The target is a Zn-dependent hydrolase.

Target sequence: MIIERLVVGPIEANCYLVADESAKEGMVIDPGADAGVILKRVEKLGLKVKYIVLTHGHFDHVSASGAVKTATGAKLMIHQADAASLNDGFLARMAGLAHQNVPPPDVLLKGWEDIAVGGLRFTVLHLPGHTPGGIALYGQDVVFTGDSLFEMGIGRTDLPGGDYGTLIDSLNCRLLALDDCIKVYPGHGPDTTIGAERRGNPYLVNPPRRECR

Starting minibinder sequence: SNERYKKVIERRLERARILLQYLIDEKLKEELEKLIKKYEKVAKKKDITKEDFEEVIRGFSAFNIKMFKEGGYRVNPKEYIESVKKNFYKLA

Predicted structure:
């Protein structure tokens, strides 16, 4: 399995190239900016990009989606709860950055779908709280968490559509249910593991016991 | 434990002190100054509980939501984001 992290844009979002190494079929997770850099690396690796998967609708994770889709023919995917806000431009204006339009998604995710690239399989986990439509992609002993879980931190919950209690419930019910050895690829900053965050993340220590649905 | 809660609260206080420099609305400035003073006392407690920790997080988050909706800051949001860049996306 190929996993390549590209740090893109002025807010240093993580874009991931994920592919079956033998099939050369892959996906791009969160093409937030720097479409030329992303596409040059796709070409260098010889990847057939099947999907663009957006972990959530914030501008720093989506703004190169149009250029990458046009160049690769990939199908664009986002959770239904974030689809309506993709082009409102509020966060880009707040950051003093130009708004880039994202093309209409080809697939609206709900949670629990399977995404396949070559022989690789990932389950969509709905993780609301940073945004209403935040997701993770779990499979192949890894999880791509977007802006829900970071190394020793969590996503902010104080932007429109955010909610702290909702994010904490999402993390406890969906990410902390995973094995300690599962590697976490976040939307910003360094990778970590579920076990490290269970033991050390100040937002996740002493978790409440809850029945999860 | 206490040390991890304290470390996060101190980082939130630092971010709040930076934000205070960019506010133009005098009422929002006064509200944030009160929150900073209140939560500085929490950071100095010998035994910081989970309830103390979550109160600080929710209090600063509620203030930020109010400020963003009301647009009470003086400067270009890009300049503010550059000042907190590595932590813009996380809750501290």
């Amino acid at each position: 399995m190929i996993i390549e992290r590209l740090v893109v844009g002025p807010i240093e979002a993580n874009c991931y190239l994920v592919a079956d190494e033998s099939a050369k079929e892959g996906m791009v997770i969160d093409p937030g900016a720097d479409a030329g850099v992303i596409l040059k690396r796709v070409e260098k690796l010889g990847l057939k990009v099947k999907y663009i998967v957006l972990t959530h609708g914030h501008f720093d994770h989506v703004s190169a989606s149009g250029a990458v889709k046009t160049a690769t023919g990939a199908k664009l995917m986002i959770h239904q709860a974030d689809a309506a806000s993709l082009n409102d431009g509020f966060l880009a204006r707040m950051a003093g950055l130009a708004h880039q339009n994202v093309p209409p998604p080809d697939v609206l995710l709900k949670g629990w779908e399977d995404i396949a690239v070559g022989g690789l399989r990932f389950t969509v986990l709905h993780l609301p709280g940073h945004t209403p439509g935040g997701i993770a992609l779990y499979g192949q002993d890894v999880v791509f968490t977007g802006d829900s879980l970071f190394e020793m931190g969590i996503g902010r919950t104080d932007l429109p559509g955010g909610d702290y209690g909702t994010l904490i419930d999402s993390l406890n019910c969906r990410l902390l249910a995973l094995d300690d050895c599962i590697k976490v690829y976040p939307g910003h900053g360094p990778d970590t593991t579920i076990g490290a965050e269970r033991r050390g993340n100040p937002y996740l220590v002493n978790p409440p016991r809850r029945e999860c649905r | 434990s206490n040390e991890r809660y304290k470390k996060v609260i101190e980082r939130r206080l630092e971010r709040a002190r930076i934000l205070l420099q960019y506010l133009i609305d005098e009422k929002l400035k006064e509200e944030l100054e009160k929150l900073i003073k209140k939560y500085e006392k929490v950071a100095k407690k010998k035994d910081i509980t989970k309830e103390d920790f979550e109160e600080v997080i929710r209090g600063f988050s509620a203030f930020n939501i109010k400020m963003f909706k009301e647009g009470g800051y003086r400067v270009n949001p890009k300049e503010y984001i550059e000042s907190v860049k590595k932590n813009f996306y996380k809750l501290a």

All structures and outcomes here come from computational prediction, not from experiment.

The first step puts proline in place of the binder's Tyr5 and leucine in place of Phe88, and the pair is predicted to impair binding. Tyr5, in helix 1, lies against the target's Val205. Phe88, in the C-terminal loop, covers the target's Ile11 and Met94 and makes a backbone hydrogen bond to Arg156. The variant cannot be placed reliably on the target. Proline can disturb a helix and leucine offers less surface than phenylalanine, so either could be responsible. The starting design remains the incumbent.

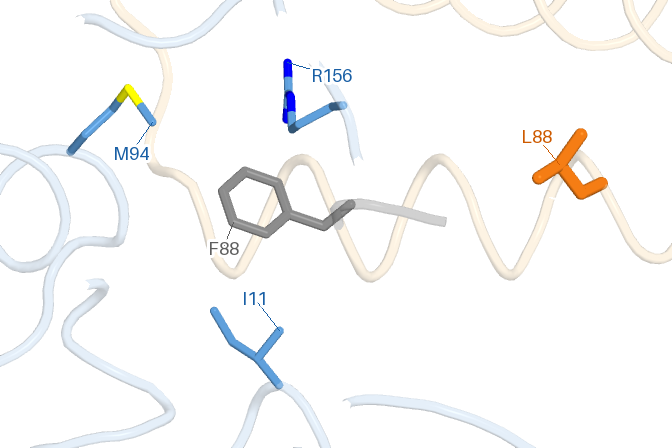
Leucine (orange) in place of Phe88 (gray), laid onto the earlier pose, with the target's Ile11, Met94 and Arg156 in blue. The close-ups each come from a single predicted structure, whose polar contacts are dashed; the text follows the consensus of the predictions, so the two can differ.

With aspartate in place of Ser61 and phenylalanine in place of Ile81, the binder scores far above the incumbent. Ser61, in helix 3, only grazes the target's Thr157 and Asp158. Aspartate rests against both and hydrogen-bonds to Thr157, though it brings a negative charge close to Asp158. In helix 4, Phe81 meets the target's Ala95 as isoleucine did, and elsewhere the binder's Val8 gains contact with Tyr203. The hydrogen bond is a plausible contributor, but the credit cannot be divided. Both changes are carried forward in the new incumbent.

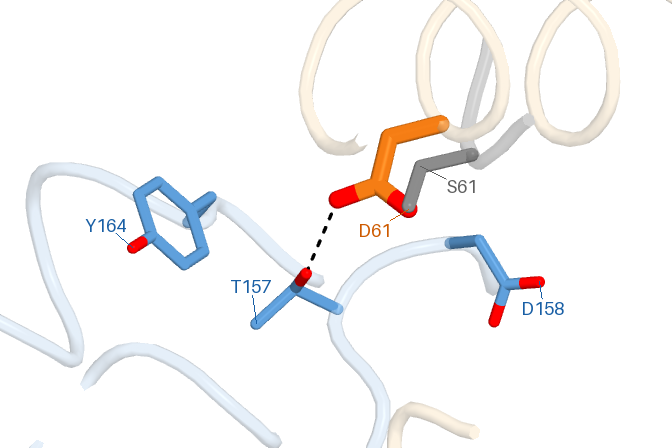
Aspartate in place of Ser61, with the target's Thr157, Asp158 and Tyr164.

Glutamate in place of Tyr89 is strongly disfavored by the calculation. This loop tyrosine lies against the target's Phe150 and His188 while its backbone pairs with that of Arg156. With glutamate, no dependable pose emerges. A flexible, negatively charged side chain is probably a poor substitute for a ring between these aromatic neighbors.

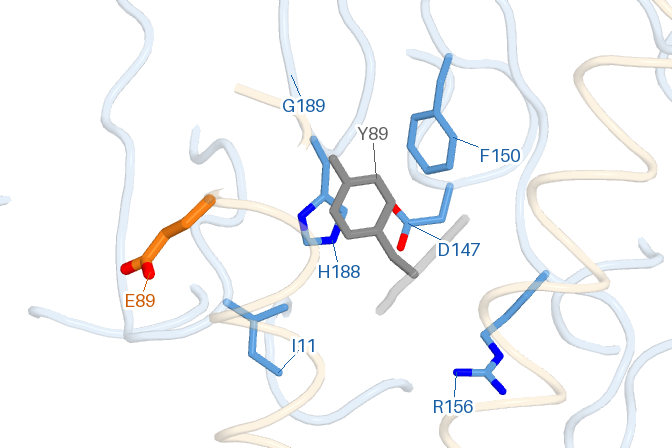
Glutamate in place of Tyr89, laid onto the earlier pose, with the target's Phe150, Arg156 and His188.

Glycine in place of Ser1 leaves predicted binding about the same. The binder's N-terminal serine has no consistent contact with the target, and glycine merely brushes Val205. The binder's Ile57 also loses touch with the target's Tyr203, at no evident cost. The incumbent stays.

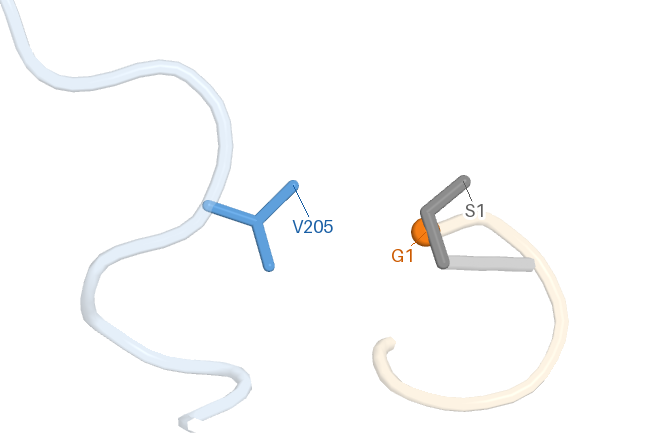
Glycine in place of Ser1, with the target's Val205.

Next comes leucine in place of Ile57, which scores below the incumbent. Both side chains reach from helix 3 to the target's Tyr164 and Tyr203, so the contacts do not explain the loss. The two are isomers that branch at different carbons, and isoleucine's shape may simply fit the tyrosines better.

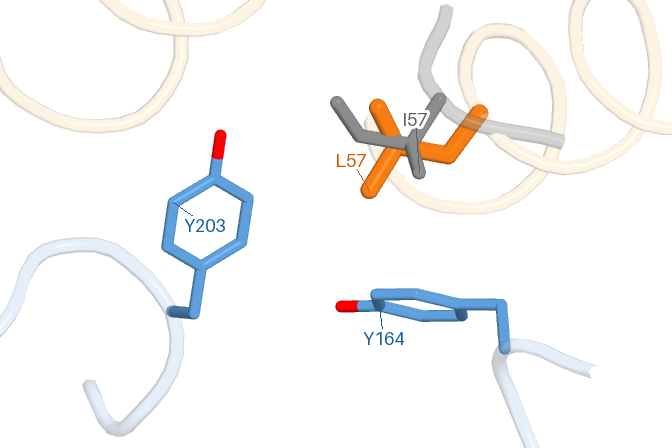
Leucine in place of Ile57, with the target's Tyr164 and Tyr203.

Isoleucine in place of Pro77 is predicted to impair binding severely. In the incumbent this loop proline makes only glancing contact with the target's Met94, yet the variant has no trustworthy pose. So light a contact hardly accounts for the result. Proline restricts the backbone, and it may help hold the shape of the loop leading into helix 4.

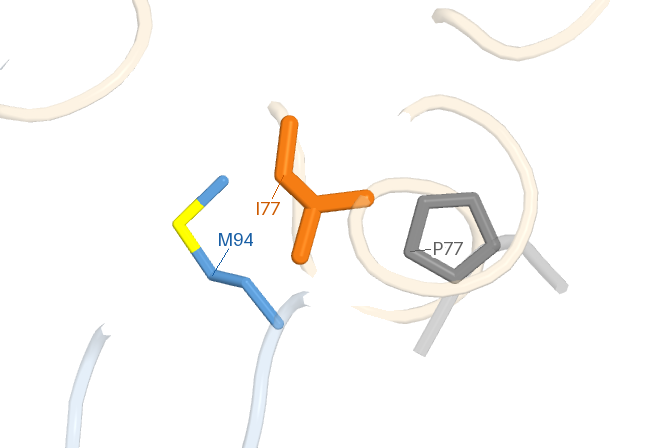
Isoleucine in place of Pro77, laid onto the earlier pose, with the target's Met94.

A step combining threonine in place of Lys50 with methionine in place of Ile57 falls far below the incumbent. Lys50, in helix 3, hydrogen-bonds to the backbone of the target's Asn206, a residue the shorter threonine scarcely reaches. Methionine still meets Tyr164 and Tyr203, while the binder's Arg4 loses a hydrogen bond to the backbone of Gly200. The lost bonds may matter, but leucine has already shown that position 57 can keep its partners and score lower, so neither change can be singled out.

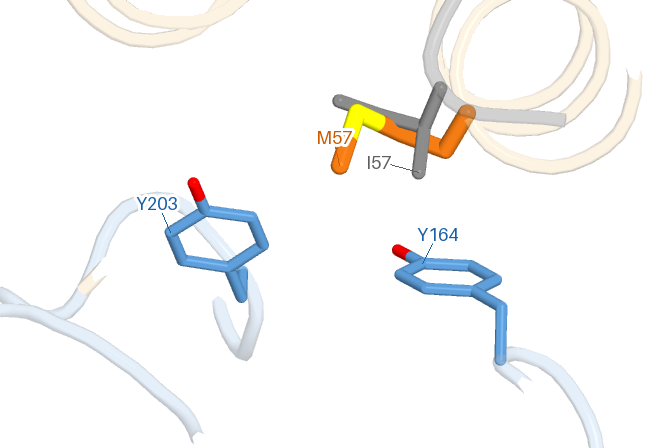
Methionine in place of Ile57, with the target's Tyr164 and Tyr203.

The calculation is essentially indifferent to alanine in place of Lys90. The lysine, in the C-terminal loop, leans on the target's Phe150, whereas alanine makes no lasting contact. That side-chain contact appears dispensable, although removing it brings no gain and the incumbent keeps its lysine.

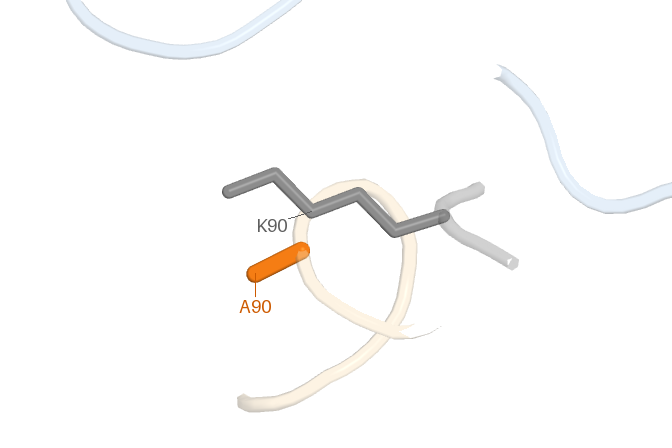
Alanine in place of Lys90, with the old binder laid onto the new pose and no target residue near enough to draw.

Arginine in place of Lys50 is heavily disfavored by the calculation. Lysine donates a hydrogen bond to the backbone of the target's Asn206, and arginine could in principle do likewise, but the variant yields no reliable pose. The contacts leave the cause open. Keeping the positive charge is evidently not enough at this position.

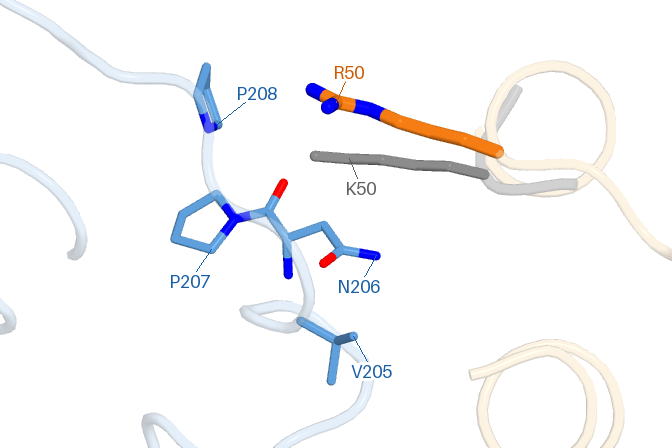
Arginine in place of Lys50, laid onto the earlier pose, with the target's Val205, Asn206 and Pro207.

Putting serine in place of Phe53 and phenylalanine in place of Asp61 is predicted to impair binding greatly. In helix 3, Phe53 sits against the target's Tyr203, and Asp61 hydrogen-bonds to Thr157 beside Asp158. The variant's position on the target is uncertain. Serine gives up a large nonpolar surface, while phenylalanine puts a bulky ring where a small polar group was, and either might cause the drop.

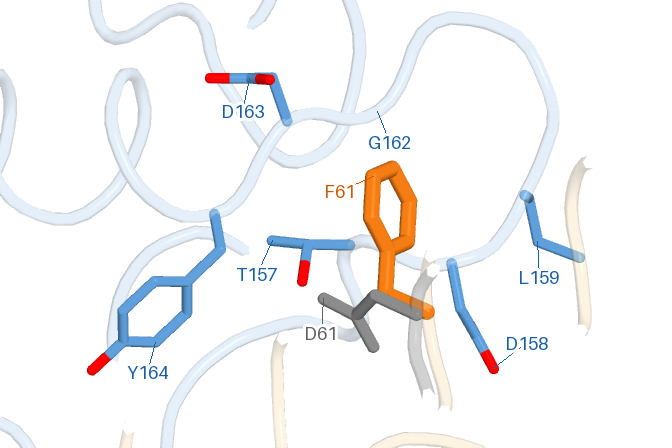
Phenylalanine in place of Asp61, laid onto the earlier pose, with the target's Thr157, Asp158 and Tyr164.

With histidine in place of Tyr89, the design scores about level with the incumbent. Histidine preserves the contacts with the target's Phe150 and His188 and the backbone pairing with Arg156, although the binder's Ile57 again slips off Tyr203. Set beside the glutamate result, this suggests that a flat aromatic ring matters here and tyrosine's hydroxyl does not. Tyrosine is retained.

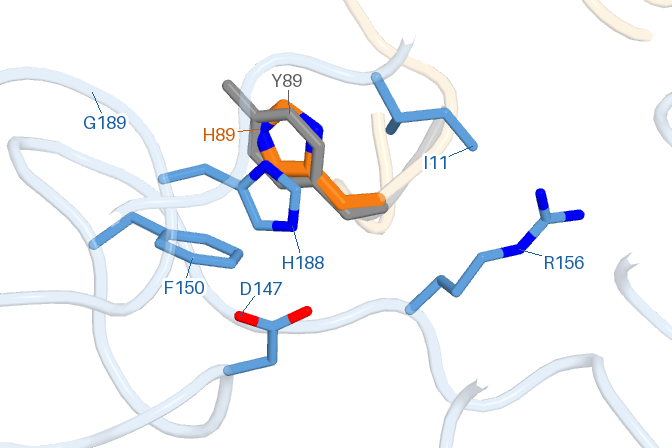
Histidine in place of Tyr89, with the target's Phe150, Arg156 and His188.

Arginine in place of Leu91 scores far below the incumbent. This C-terminal loop leucine nestles among the target's Ile154, Arg156, Tyr164 and Tyr203, and its backbone hydrogen-bonds to Ile154 and Tyr203. No convincing pose is found for the variant. A long, charged side chain probably suits this largely nonpolar site poorly, especially with the target's own arginine alongside.

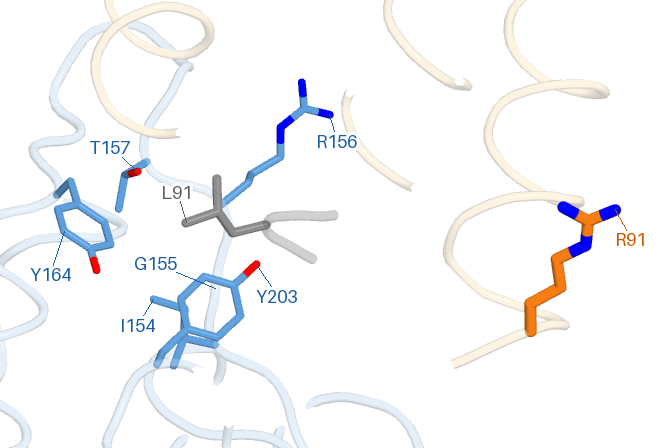
Arginine in place of Leu91, laid onto the earlier pose, with the target's Ile154, Arg156, Tyr164 and Tyr203.

The calculation strongly disfavors alanine in place of Asp61 together with leucine in place of Ile65. Alanine cannot hydrogen-bond to the target's Thr157 and has only slight contact with it and Asp158. A turn along helix 3, leucine keeps isoleucine's contact with Asp158 and adds Leu159. Helix 1 changes partners too: Tyr5 gains the target's Val205, Val8 leaves Tyr203, and Arg4 loses a hydrogen bond to the backbone of Arg199. The result fits a useful role for Asp61, without isolating it.

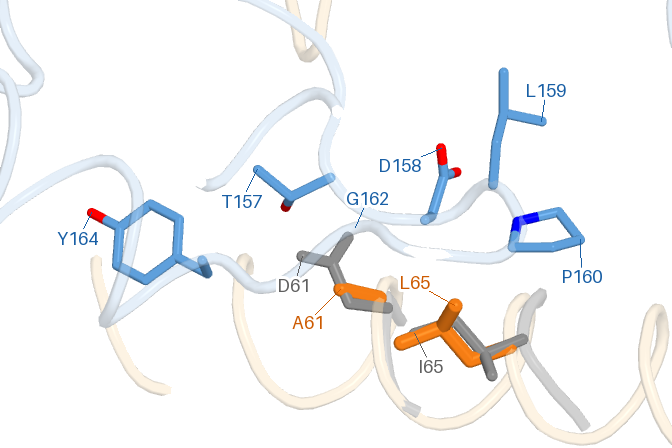
Alanine in place of Asp61 and leucine in place of Ile65, with the target's Thr157, Asp158 and Leu159.

Lysine in place of Phe68 and arginine in place of Tyr89 are together predicted to impair binding. From helix 3, Phe68 covers the target's Met94, Leu159 and Pro160. Lysine keeps only Leu159 and forms a salt bridge with Asp158, but comes close to the positive Arg156. Arg89 trades the tyrosine's contacts with Phe150, His188 and Arg156 for a salt bridge with Glu151.

The whole binder shifts. Its Tyr5 and Lys50 gain contacts around the target's Pro202 and Val205, while Asp61 loses its packing against Thr157, Phe81 leaves Ala95, and Phe88 loses its backbone bond to Arg156. The salt bridges apparently do not repay the loss of the rings and the original fit.

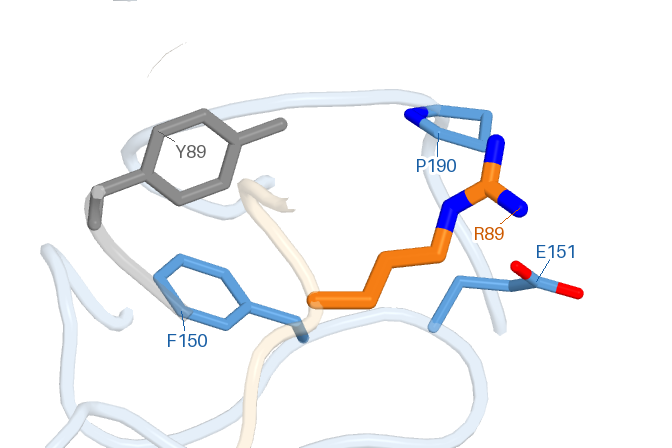
Arginine in place of Tyr89, with the old binder laid onto the new pose and the target's Phe150, Glu151 and Pro190 drawn.

Isoleucine in place of Leu91 makes little difference to predicted binding. It meets the same target residues, Ile154, Arg156, Tyr164 and Tyr203, and both backbone hydrogen bonds survive. Only the binder's Ile57 loses a contact, once more with Tyr203. Given the arginine result, this site seems to need a nonpolar side chain while tolerating a different branch point. Leucine stays.

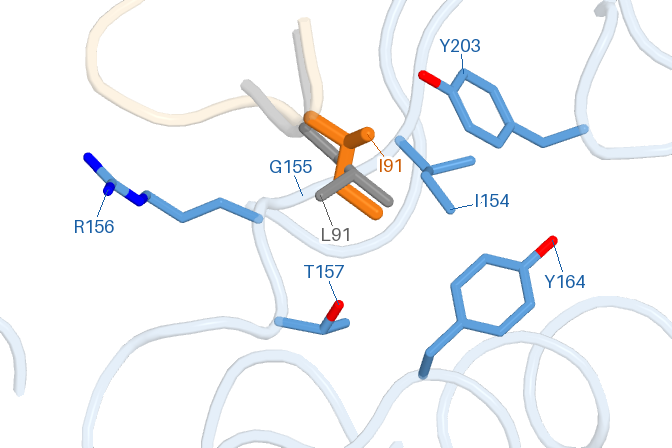
Isoleucine in place of Leu91, with the target's Ile154, Arg156, Tyr164 and Tyr203.

Methionine in place of Phe53 is predicted to improve binding greatly. In the incumbent, the phenylalanine meets only the target's Tyr203. Methionine reaches Pro202 as well, and the binder's neighboring Glu54 gains a hydrogen bond to Tyr164. A flexible nonpolar chain may settle against this loop more easily than a rigid ring, while keeping the surface that serine lacked. This variant becomes the incumbent.

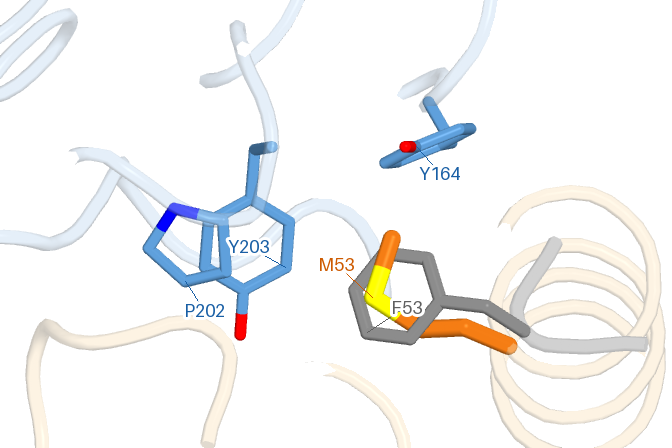
Methionine in place of Phe53, with the target's Tyr164, Pro202 and Tyr203.

Leucine in place of Ile24 is neither favored nor disfavored by the calculation. Neither residue makes sustained contact with the target from this binder loop, so a neutral result is unsurprising for so mild a change. It is not carried forward.

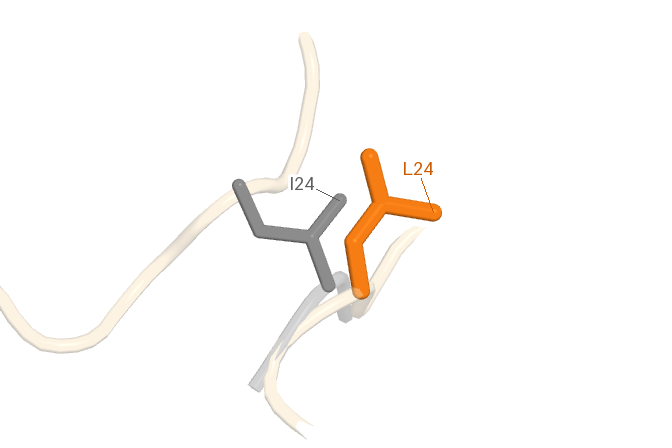
Leucine in place of Ile24, with no target residue near enough to draw.

Tyrosine in place of Lys50 scores about the same as the incumbent. Lysine now hydrogen-bonds to the backbone of the target's Val205 and Asn206. Tyrosine instead lies against Tyr203, bonding to its backbone and to Tyr164. The binder's Tyr5 gains a hydrogen bond to the backbone of Val205, while Glu54 loses its bond to Tyr164 and Pro77 leaves Met94. Gains and losses seem to cancel, so position 50 can work without a charge. Lysine is kept.

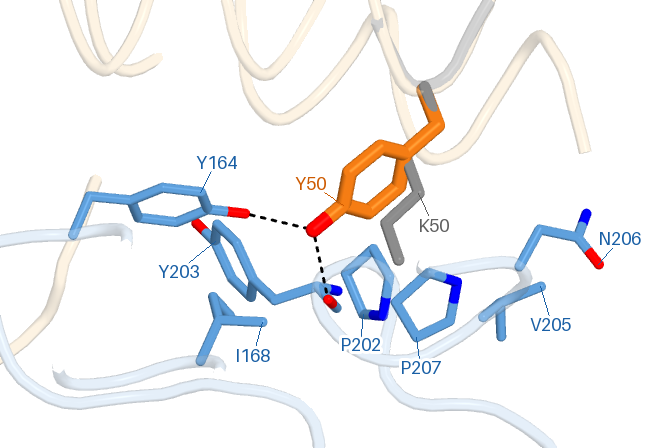
Tyrosine in place of Lys50, with the target's Tyr164, Tyr203, Val205 and Asn206.

The best design overall carries methionine in place of Phe53, aspartate in place of Ser61 and phenylalanine in place of Ile81. It scores far above the starting design, and its interface is predicted with confidence.

Final sequence: SNERYKKVIERRLERARILLQYLIDEKLKEELEKLIKKYEKVAKKKDITKEDMEEVIRGFDAFNIKMFKEGGYRVNPKEYFESVKKNFYKLA

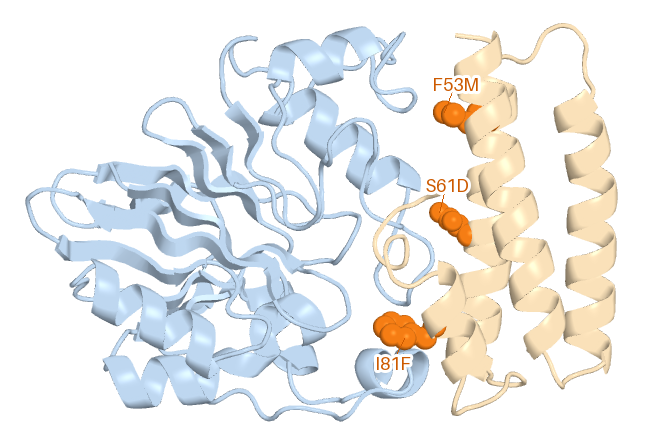
The final complex, with the target in pale blue, the binder in pale orange and the side chains that differ from the start as orange spheres.

For this target, the predictions favor well-fitted nonpolar side chains around Tyr164, Pro202 and Tyr203. On the binder, that means methionine at 53, the one change shown to help on its own, isoleucine at 57, and leucine or isoleucine at 91. They also favor a C-terminal loop that hydrogen-bonds through its backbone to the target's Ile154 and Arg156, with tyrosine or histidine at 89 against Phe150 and His188.

In the final model, the binder's Phe68, Phe81 and Phe88 cover a nonpolar patch that includes the target's Ile11, Met94, Ala95 and Leu97, though none was tested alone. Polar side chains supply hydrogen bonds: Glu54 to the target's Tyr164, Asp61 to Thr157 and Asn64 to Asp158. Aspartate at 61 is favored only as part of a pair with Phe81. Position 50 accepts lysine or tyrosine, both of which bond to the target's backbone, while positions 1, 24 and 90 tolerate the changes tried.

The predictions argue against glutamate at 89, arginine at 50 or 91, isoleucine in place of Pro77, and trading the rings at 68 and 89 together for salt bridges. Even a conservative change, such as leucine at 57, can lower predicted binding while touching the same target residues.